Side-chain replacements in a nanobody directed at a sigma 54 modulation protein

The target is the sigma 54 modulation protein / S30EA ribosomal protein from Chromatiaceae.

Target sequence: MDQRIKKLINQNAQAIQDSFPGRRYDIQARIAEEFDQLNGHRVRVELIAISPDRQQIMVREAKKKADESIKSAFTSLKSKLRRLGLKRPQQHTTPPVASTVPATST

Starting nanobody, numbered sequentially rather than by an antibody scheme: EVQLQASGGGFVQPGGSLRLSCAASGYTSSFYAMGWFRQAPGKEREFVSAISLSPIGTTYYADSVKGRFTISRDNSKNTVYLQMNSLRAEDTATYYCAPDEYYVIVDDPDDYDYWGQGTQVTVSS

Predicted complex (target, then binder):
């Protein structure tokens, strides 16, 4: 992957962490080129965020350029995380179960 | 300088078990996650498993190993473990560990800059 693209992903992930102090998220990014017969070549970005209380939040965007897809995906993720914060009462201080967590599907 | 030592490989029969270890030294405080990758002869390096070093400690597995392999960590020793059970001939490969220094986990081996020495796992009748 292009170093500029790796840096862009990391900058946007850091911005998510900075926007939600006290609620650290584990974030996975998956990037793939795809071809759509109607829309042509696109870059798909999937973001999977895991909250401290083990909720999974997923977003998926596909634009013509990788940087557009990345920015759009992280914008969508930020919006979803904010809406979840509005629907649920305050964070608990109880930490998650030890260092081992249930496996996630790929 | 960061050094990674992968160990625990060996020869085992199908259905057997091995436990791999990856010990990191040097400037490890910036690592976001640790990943395991493998490479069989004539094949590209592929993702096996990763674990977040955050308090959440989320684990990730490739579909081919899910249910058979378990990743874990010991932060007091800067060590990550891969427990491999129900081993198959297809698991024969050199296994590598690699740190993730970014705020996000990516399962593409081309996105990792530092690789330790590998440890050989051979599963044969």
């Amino acid at each position: 992957m292009d170093q500029r693209i790796k840096k862009l992903i990391n900058q946007n992930a850091q911005a998510i962490q900075d926007s939600f102090p006290g609620r650290r998220y584990d974030i996975q990014a998956r990037i793939a080129e795809e071809f759509d017969q109607l829309n042509g070549h696109r870059v798909r970005v999937e973001l999977i965020a895991i909250s401290p209380d083990r909720q999974q939040i997923m977003v998926r965007e596909a634009k013509k350029k990788a940087d557009e897809s990345i920015k759009s995906a992280f914008t969508s993720l930020k919006s979803k995380l904010r809406r979840l914060g509005l629907k649920r009462p305050q964070q608990h201080t109880t930490p998650p179960v030890a260092s081992t967590v249930p496996a996630t599907s790929t | 300088e960061v050094q990674l030592q992968a160990s625990g490989g060996g020869f085992v029969q199908p259905g057997g078990s091995l436990r791999l270890s990856c010990a990191a030294s040097g400037y490890t405080s910036s690592f976001y996650a640790m990943g395991w990758f493998r490479q069989a002869p004539g094949k590209e390096r592929e993702f096996v498993s990763a674990i977040s070093l955050s308090p959440i400690g989320t684990t990730y597995y490739a579909d081919s190993v899910k249910g058979r392999f378990t990743i874990s960590r010991d932060n007091s020793k800067n060590t990550v473990y891969l427990q491999m059970n129900s081993l198959r001939a297809e698991d024969t490969a050199t296994y590598y560990c690699a740190p993730d220094e970014y705020y996000v986990i990516v399962d593409d081996p081309d996105d990792y800059d530092y690789w330790g020495q590998g440890t050989q796992v051979t599963v044969s009748s």

All structures and effects on binding described here come from computational prediction, not from laboratory measurement.

1. Against the starting design, E101D with Y103R is predicted to make the nanobody a better binder. Both positions lie in CDR3. Glu101 has no steady partner, whereas the shorter Asp101 forms a salt bridge with Lys6 on a target helix. Arg103 keeps the backbone hydrogen bond to target Asn10, trades packing against Ala13 for packing against Asn10, and adds a hydrogen bond to Gln14. The new polar contacts plausibly explain the gain, but the pose also shifts and neither replacement is tested alone. Both are carried forward.

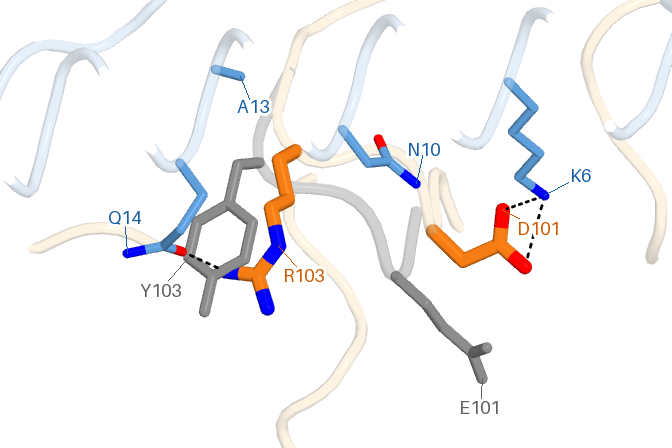
Y103R and E101D beside target Lys6, Asn10, Ala13 and Gln14, with old side chains gray, new ones orange and target residues blue. Here and below, any dashes link polar atoms that lie close in one sampled model; the text goes by what most predictions agree on, which may be fewer bonds.

2. Modelling G57R with Y102W suggests much poorer binding than that of the best design so far. Gly57 in CDR2 only grazes target Asp26, while Tyr102 in CDR3 rests against target Met1, Lys6 and Ile9. The variant cannot be placed reliably on the target. Both replacements add bulk, so crowding at either site is a possible cause.

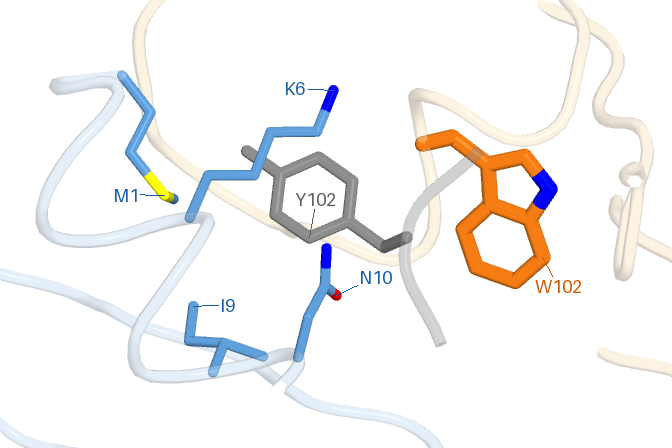
Y102W, overlaid on the earlier pose, with target Met1, Lys6, Ile9 and Asn10.

3. With G57E and D107G, predicted binding weakens sharply. Asp107 in CDR3 forms a salt bridge with target Arg30, which glycine cannot supply, and glutamate at binder position 57 would bring a negative charge near target Asp26. Either could be costly, although no dependable structure emerges to distinguish them.

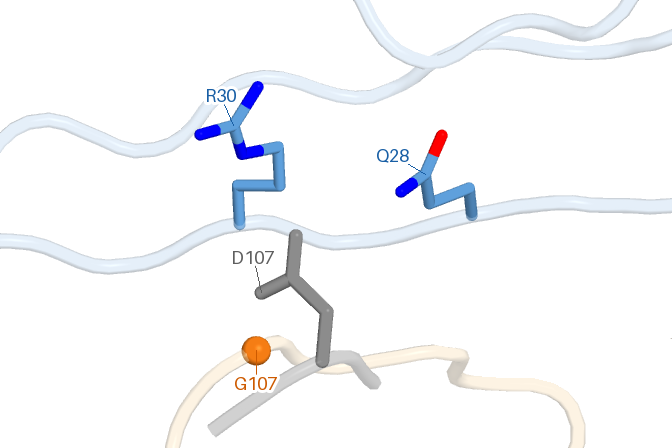
D107G, overlaid on the earlier pose, with target Gln28 and Arg30.

4. Against the best design so far, G57N with D113L is predicted to give a far poorer binder. Asp113 in CDR3 joins Asp101 in pairing with target Lys6, and leucine has no charge to offer that lysine. The variant's placement is uncertain, and the loss of Gly57 may matter as much as the loss of the salt bridge.

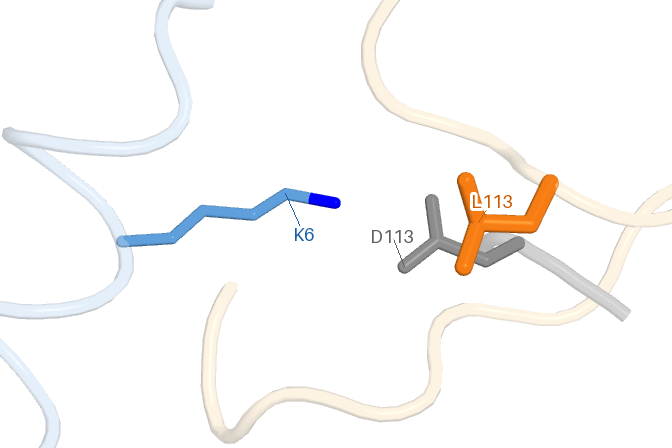
D113L beside target Lys6.

5. Modelling I56M with Y102N suggests much weaker binding. Ile56 in CDR2 lies against target Tyr25, Asp26 and Pro52 and makes a backbone hydrogen bond to target Arg54. Methionine is more flexible, while a small, polar Asn102 would offer little to the nonpolar surfaces of target Met1 and Ile9. These remain inferences, since the variant has no trustworthy pose.

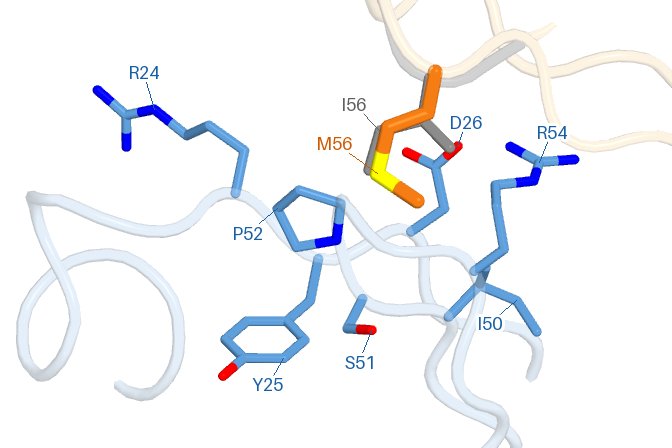
I56M among target residues including Tyr25, Asp26, Pro52 and Arg54.

6. With Y32A and P55I, computed binding falls steeply. Tyr32 in CDR1 hydrogen-bonds to the target backbone at Tyr25 and Ile27, which an alanine side chain cannot do. Pro55 in CDR2 merely brushes target Arg24, but its ring may help hold the loop in shape. The new contacts cannot be assigned with confidence.

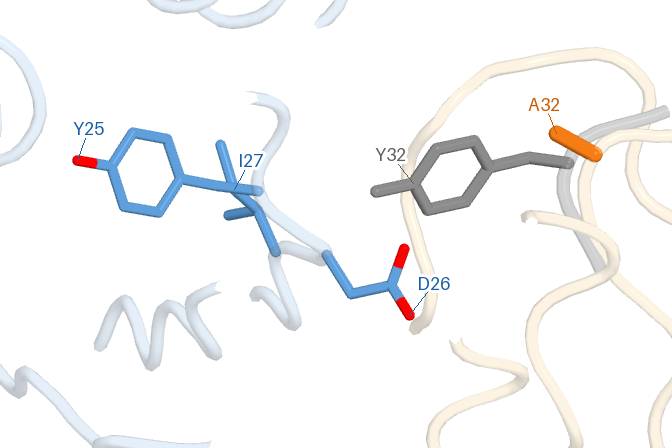
Y32A, overlaid on the earlier pose, with target Tyr25, Asp26 and Ile27.

7. Against the best design so far, Y102E with R103Q is predicted to leave a poorer binder. Glu102 lies against target Asn10, giving up the tyrosine's contacts with Met1, Lys6 and Ile9. Gln103 preserves the hydrogen bonds to target Asn10 and Gln14. Binder Asp101 and Asp113 both lose their salt bridges to target Lys6, although binder Asp111 gains contact with it. The cost seems to lie in lost packing and disturbed charge pairing around that lysine.

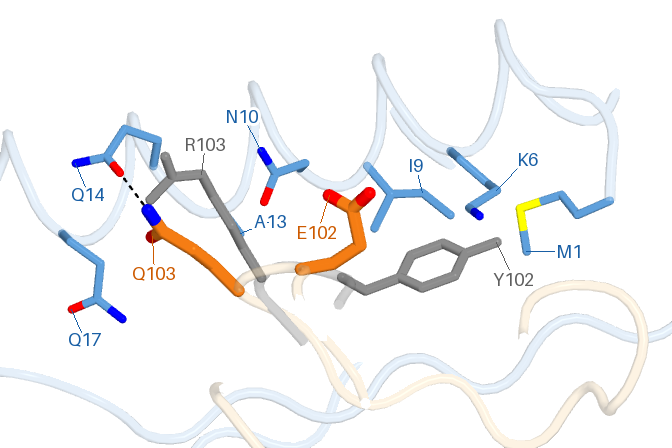
R103Q and Y102E with target residues including Met1, Lys6, Ile9, Asn10 and Gln14.

8. Modelling T58F with Y102S points to far poorer binding. Thr58 in CDR2 hydrogen-bonds to target Asp26 through both its backbone and its hydroxyl. Phenylalanine puts a large ring in place of that hydroxyl, while Ser102 removes most of the surface that meets target Met1, Lys6 and Ile9. Either change might explain why no convincing complex is found.

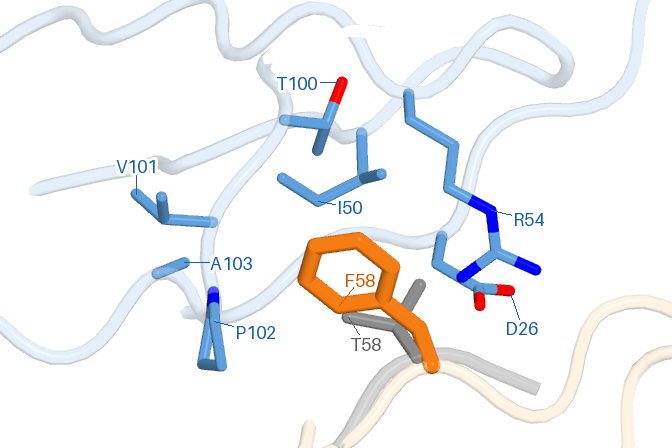
T58F, overlaid on the earlier pose, with target residues including Asp26, Ile50 and Arg54.

9. With Y32R and G57A, binding is expected to weaken greatly. Arginine can donate hydrogen bonds, but may not reproduce the geometry with which Tyr32 meets the target backbone. Alanine adds only a methyl group near target Asp26, yet even that could strain a turn that relies on glycine. The pose is too uncertain to test either idea.

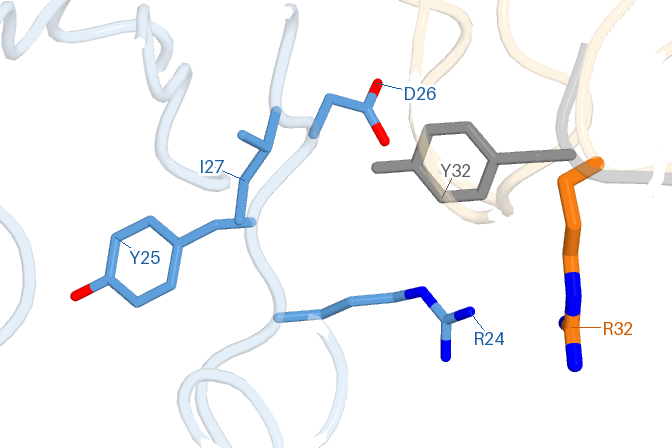
Y32R, overlaid on the earlier pose, with target Arg24, Tyr25, Asp26 and Ile27.

10. Against the best design so far, S52Q with D107G is predicted to yield a much poorer binder. Ser52 in CDR2 hydrogen-bonds to target Asp26, and glutamine may be too long to do so from the same position. Gly107 again removes the charged partner of target Arg30. Neither round containing D107G gives a reliable pose, but neither isolates it.

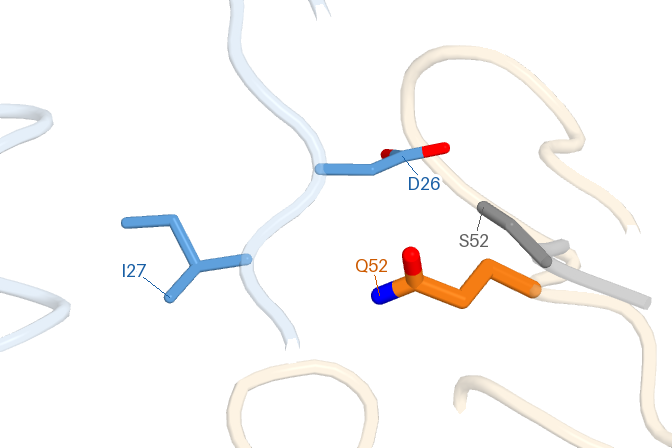
S52Q beside target Asp26 and Ile27.

11. Modelling G57E with T59D suggests a large loss of binding. Thr59 in CDR2 makes no lasting contact with the target and Gly57 makes very little, so lost contacts do not explain the result. The variant's position is unresolved. Two new acids may be repelled by target Asp26, or may distort the backbone on either side of binder Thr58.

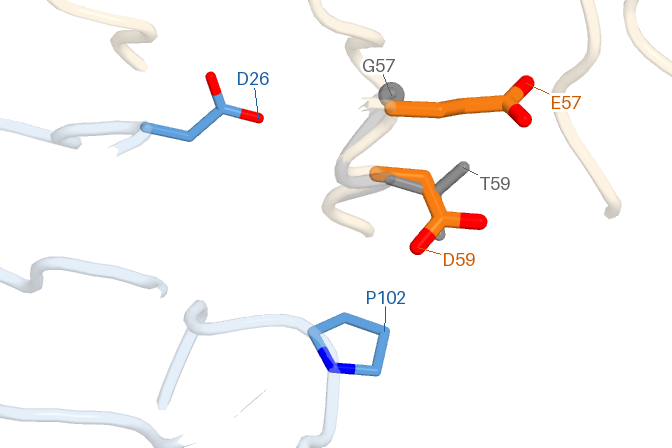
G57E and T59D, overlaid on the earlier pose, with target Asp26 and Pro102.

12. With Y32F and G57R, predicted binding drops markedly. Phe32 keeps the ring but lacks the hydroxyl that reaches the target backbone, and again no credible pose results. Basic, acidic and neutral residues at binder position 57 have now all accompanied large losses. This suggests a need for glycine's size or flexibility, though a second replacement is present every time.

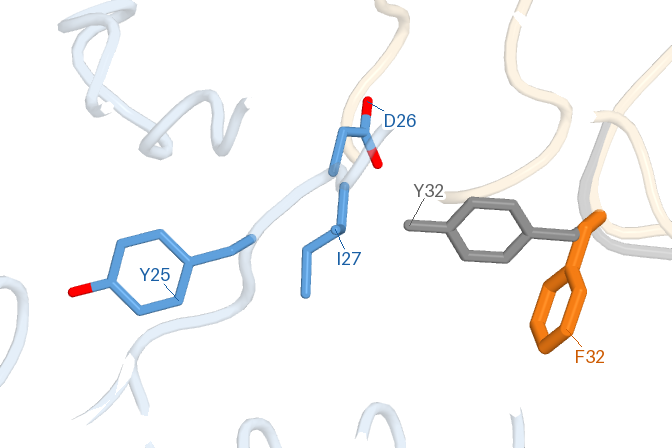
Y32F, overlaid on the earlier pose, with target Tyr25, Asp26 and Ile27.

13. Against the best design so far, I105Y with D111Y is predicted to make a far poorer binder. Ile105 in CDR3 pairs backbone to backbone with target Ile27 and Ala29, as neighboring strands do in a sheet. Tyr105 keeps only the Ala29 pairing and reaches toward target Arg30 and Ile31. The pose shifts, binder Arg103 loses its hold on target Asn10, and Tyr111 scarcely meets target Met1, against which Asp111 rests. A side chain can thus matter even where the main contacts belong to the backbone, perhaps here because branched isoleucine suits the strand.

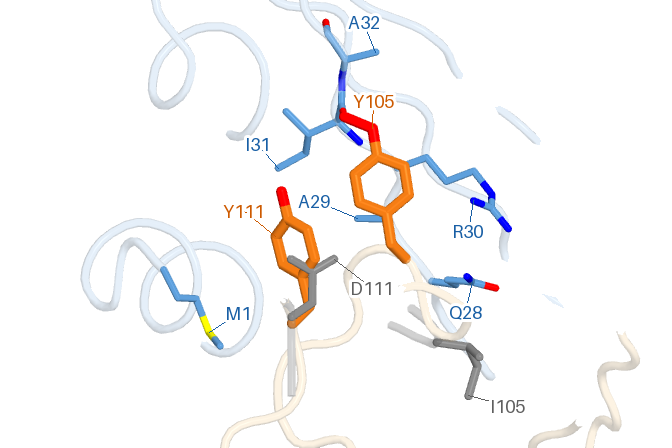
I105Y and D111Y, with the old binder overlaid on the new pose, beside target Met1 and Gln28 through Ala32.

14. Modelling I56L with Y102L suggests much better binding to the target. Leu56 lies against target Tyr25, Asp26 and Pro52 as isoleucine does, though without the backbone hydrogen bond to target Arg54. Leu102 retains the tyrosine's partners, target Met1, Lys6 and Ile9. The contacts alone therefore do not explain so large a gain. Leucine may fit one or both patches more snugly, but the credit cannot be divided. Both replacements are carried forward into the best design so far.

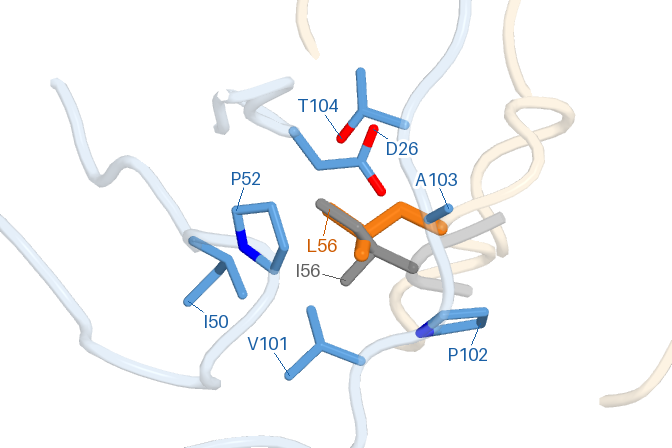
I56L among target residues including Asp26, Ile50, Pro52 and Val101.

15. With L56V and D110Y, computed binding weakens relative to that new design. The shorter Val56 keeps target Asp26 and Pro52 but exchanges Tyr25 for Arg24. In CDR3, Asp110 shares a backbone-to-backbone hydrogen bond with target Met1, whereas Tyr110 only skims that residue. Framework Tyr60 gains contact with target Ile50, apparently too little to compensate.

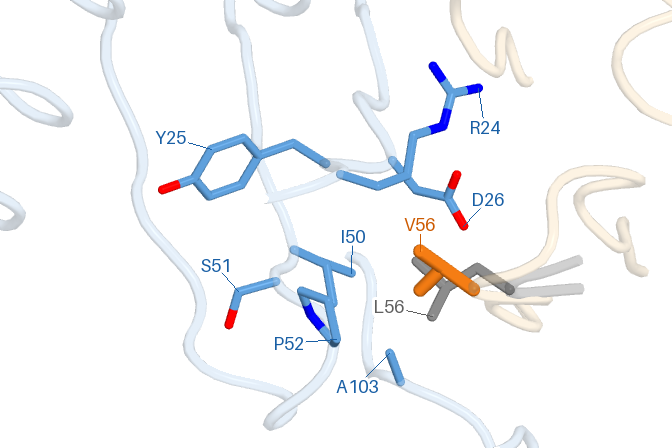
L56V among target residues including Arg24, Tyr25, Asp26 and Pro52.

16. Against the best design so far, L56F with G57S is predicted to leave a poorer binder. Phe56 meets target Arg24 and Pro52 but leaves Tyr25 and Asp26, and Ser57 finds no steady partner. The pose shifts, adding packing between binder Asp107 and target Arg30 but costing binder Thr58 its backbone hydrogen bond to target Asp26. The added bulk probably eases CDR2 away from that aspartate.

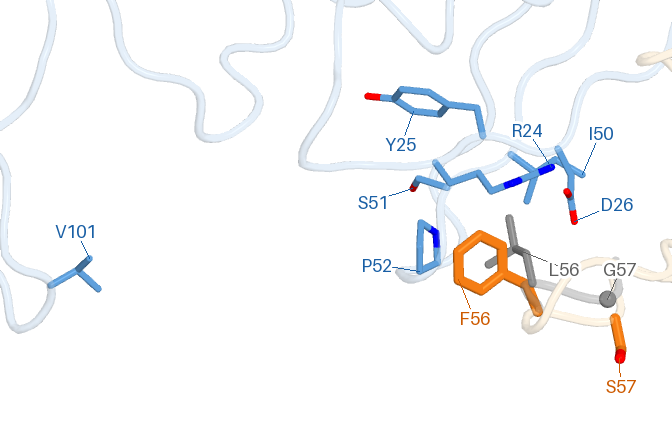
L56F and G57S with target residues including Arg24, Tyr25, Asp26 and Pro52.

17. Modelling Y32F with R103Y suggests poorer binding. By this round Tyr32 has no steady target contact, and neither does Phe32. Restoring Tyr103 keeps the backbone hydrogen bond to target Asn10 and the packing against Asn10 and Gln14, but loses the hydrogen bond to Gln14. That is the most visible explanation and agrees with the first round, although an indirect effect of Y32F cannot be excluded.

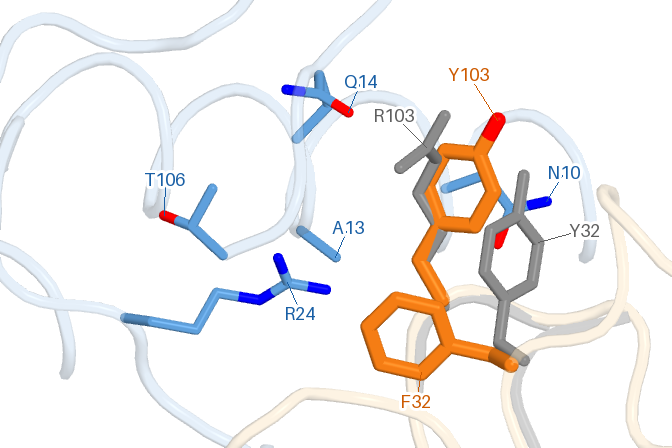
R103Y and Y32F with target residues including Asn10, Ala13, Gln14 and Arg24.

The best design overall comes from round 14. It carries I56L, E101D, Y102L and Y103R, has a confidently modelled interface, and is predicted to bind far better than the starting nanobody.

Final sequence: EVQLQASGGGFVQPGGSLRLSCAASGYTSSFYAMGWFRQAPGKEREFVSAISLSPLGTTYYADSVKGRFTISRDNSKNTVYLQMNSLRAEDTATYYCAPDDLRVIVDDPDDYDYWGQGTQVTVSS

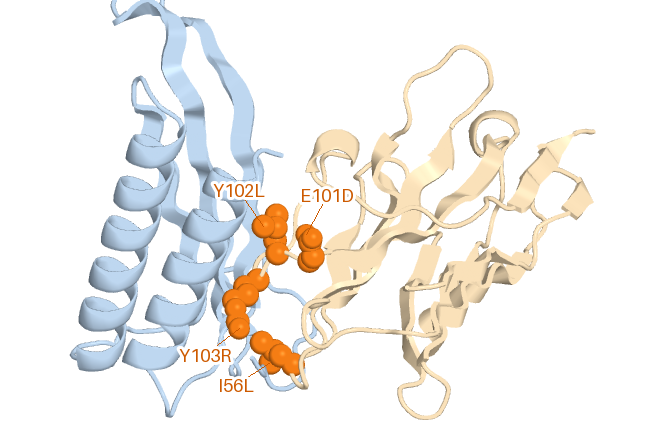
The whole final complex, with the target pale blue, the binder pale orange and side chains that differ from the start as orange spheres.

The predictions favor a binder whose CDR3 engages both a helix and a strand of the target. Along the helix, they favor aspartates at binder positions 101 and 113 for target Lys6, leucine at 102 against Lys6, Ile9 and nearby Met1, and arginine at 103 to meet Asn10 and hydrogen-bond to Gln14. Along the strand, the branched, nonpolar Val104 and Ile105 supply packing and backbone pairing at target Ile27 and Ala29. Binder Asp107 pairs with target Arg30, while Asp110 and Asp111 hold target Met1.

In CDR2, the predictions favor small hydroxyl side chains, Ser52, Ser54 and Thr58, around target Asp26. They also favor leucine at 56 against target Tyr25 and Pro52, and glycine at 57. Framework Tyr60 adds packing against target Gln28.

The modelled results argue against any side chain at binder position 57, larger residues at 52 and 58, aromatic rings at 56, 105, 110 and 111, small polar, acidic or very bulky residues at 102, and removal of the acids that face target Lys6 and Arg30. Because every round changes two residues, each single-position preference remains an inference.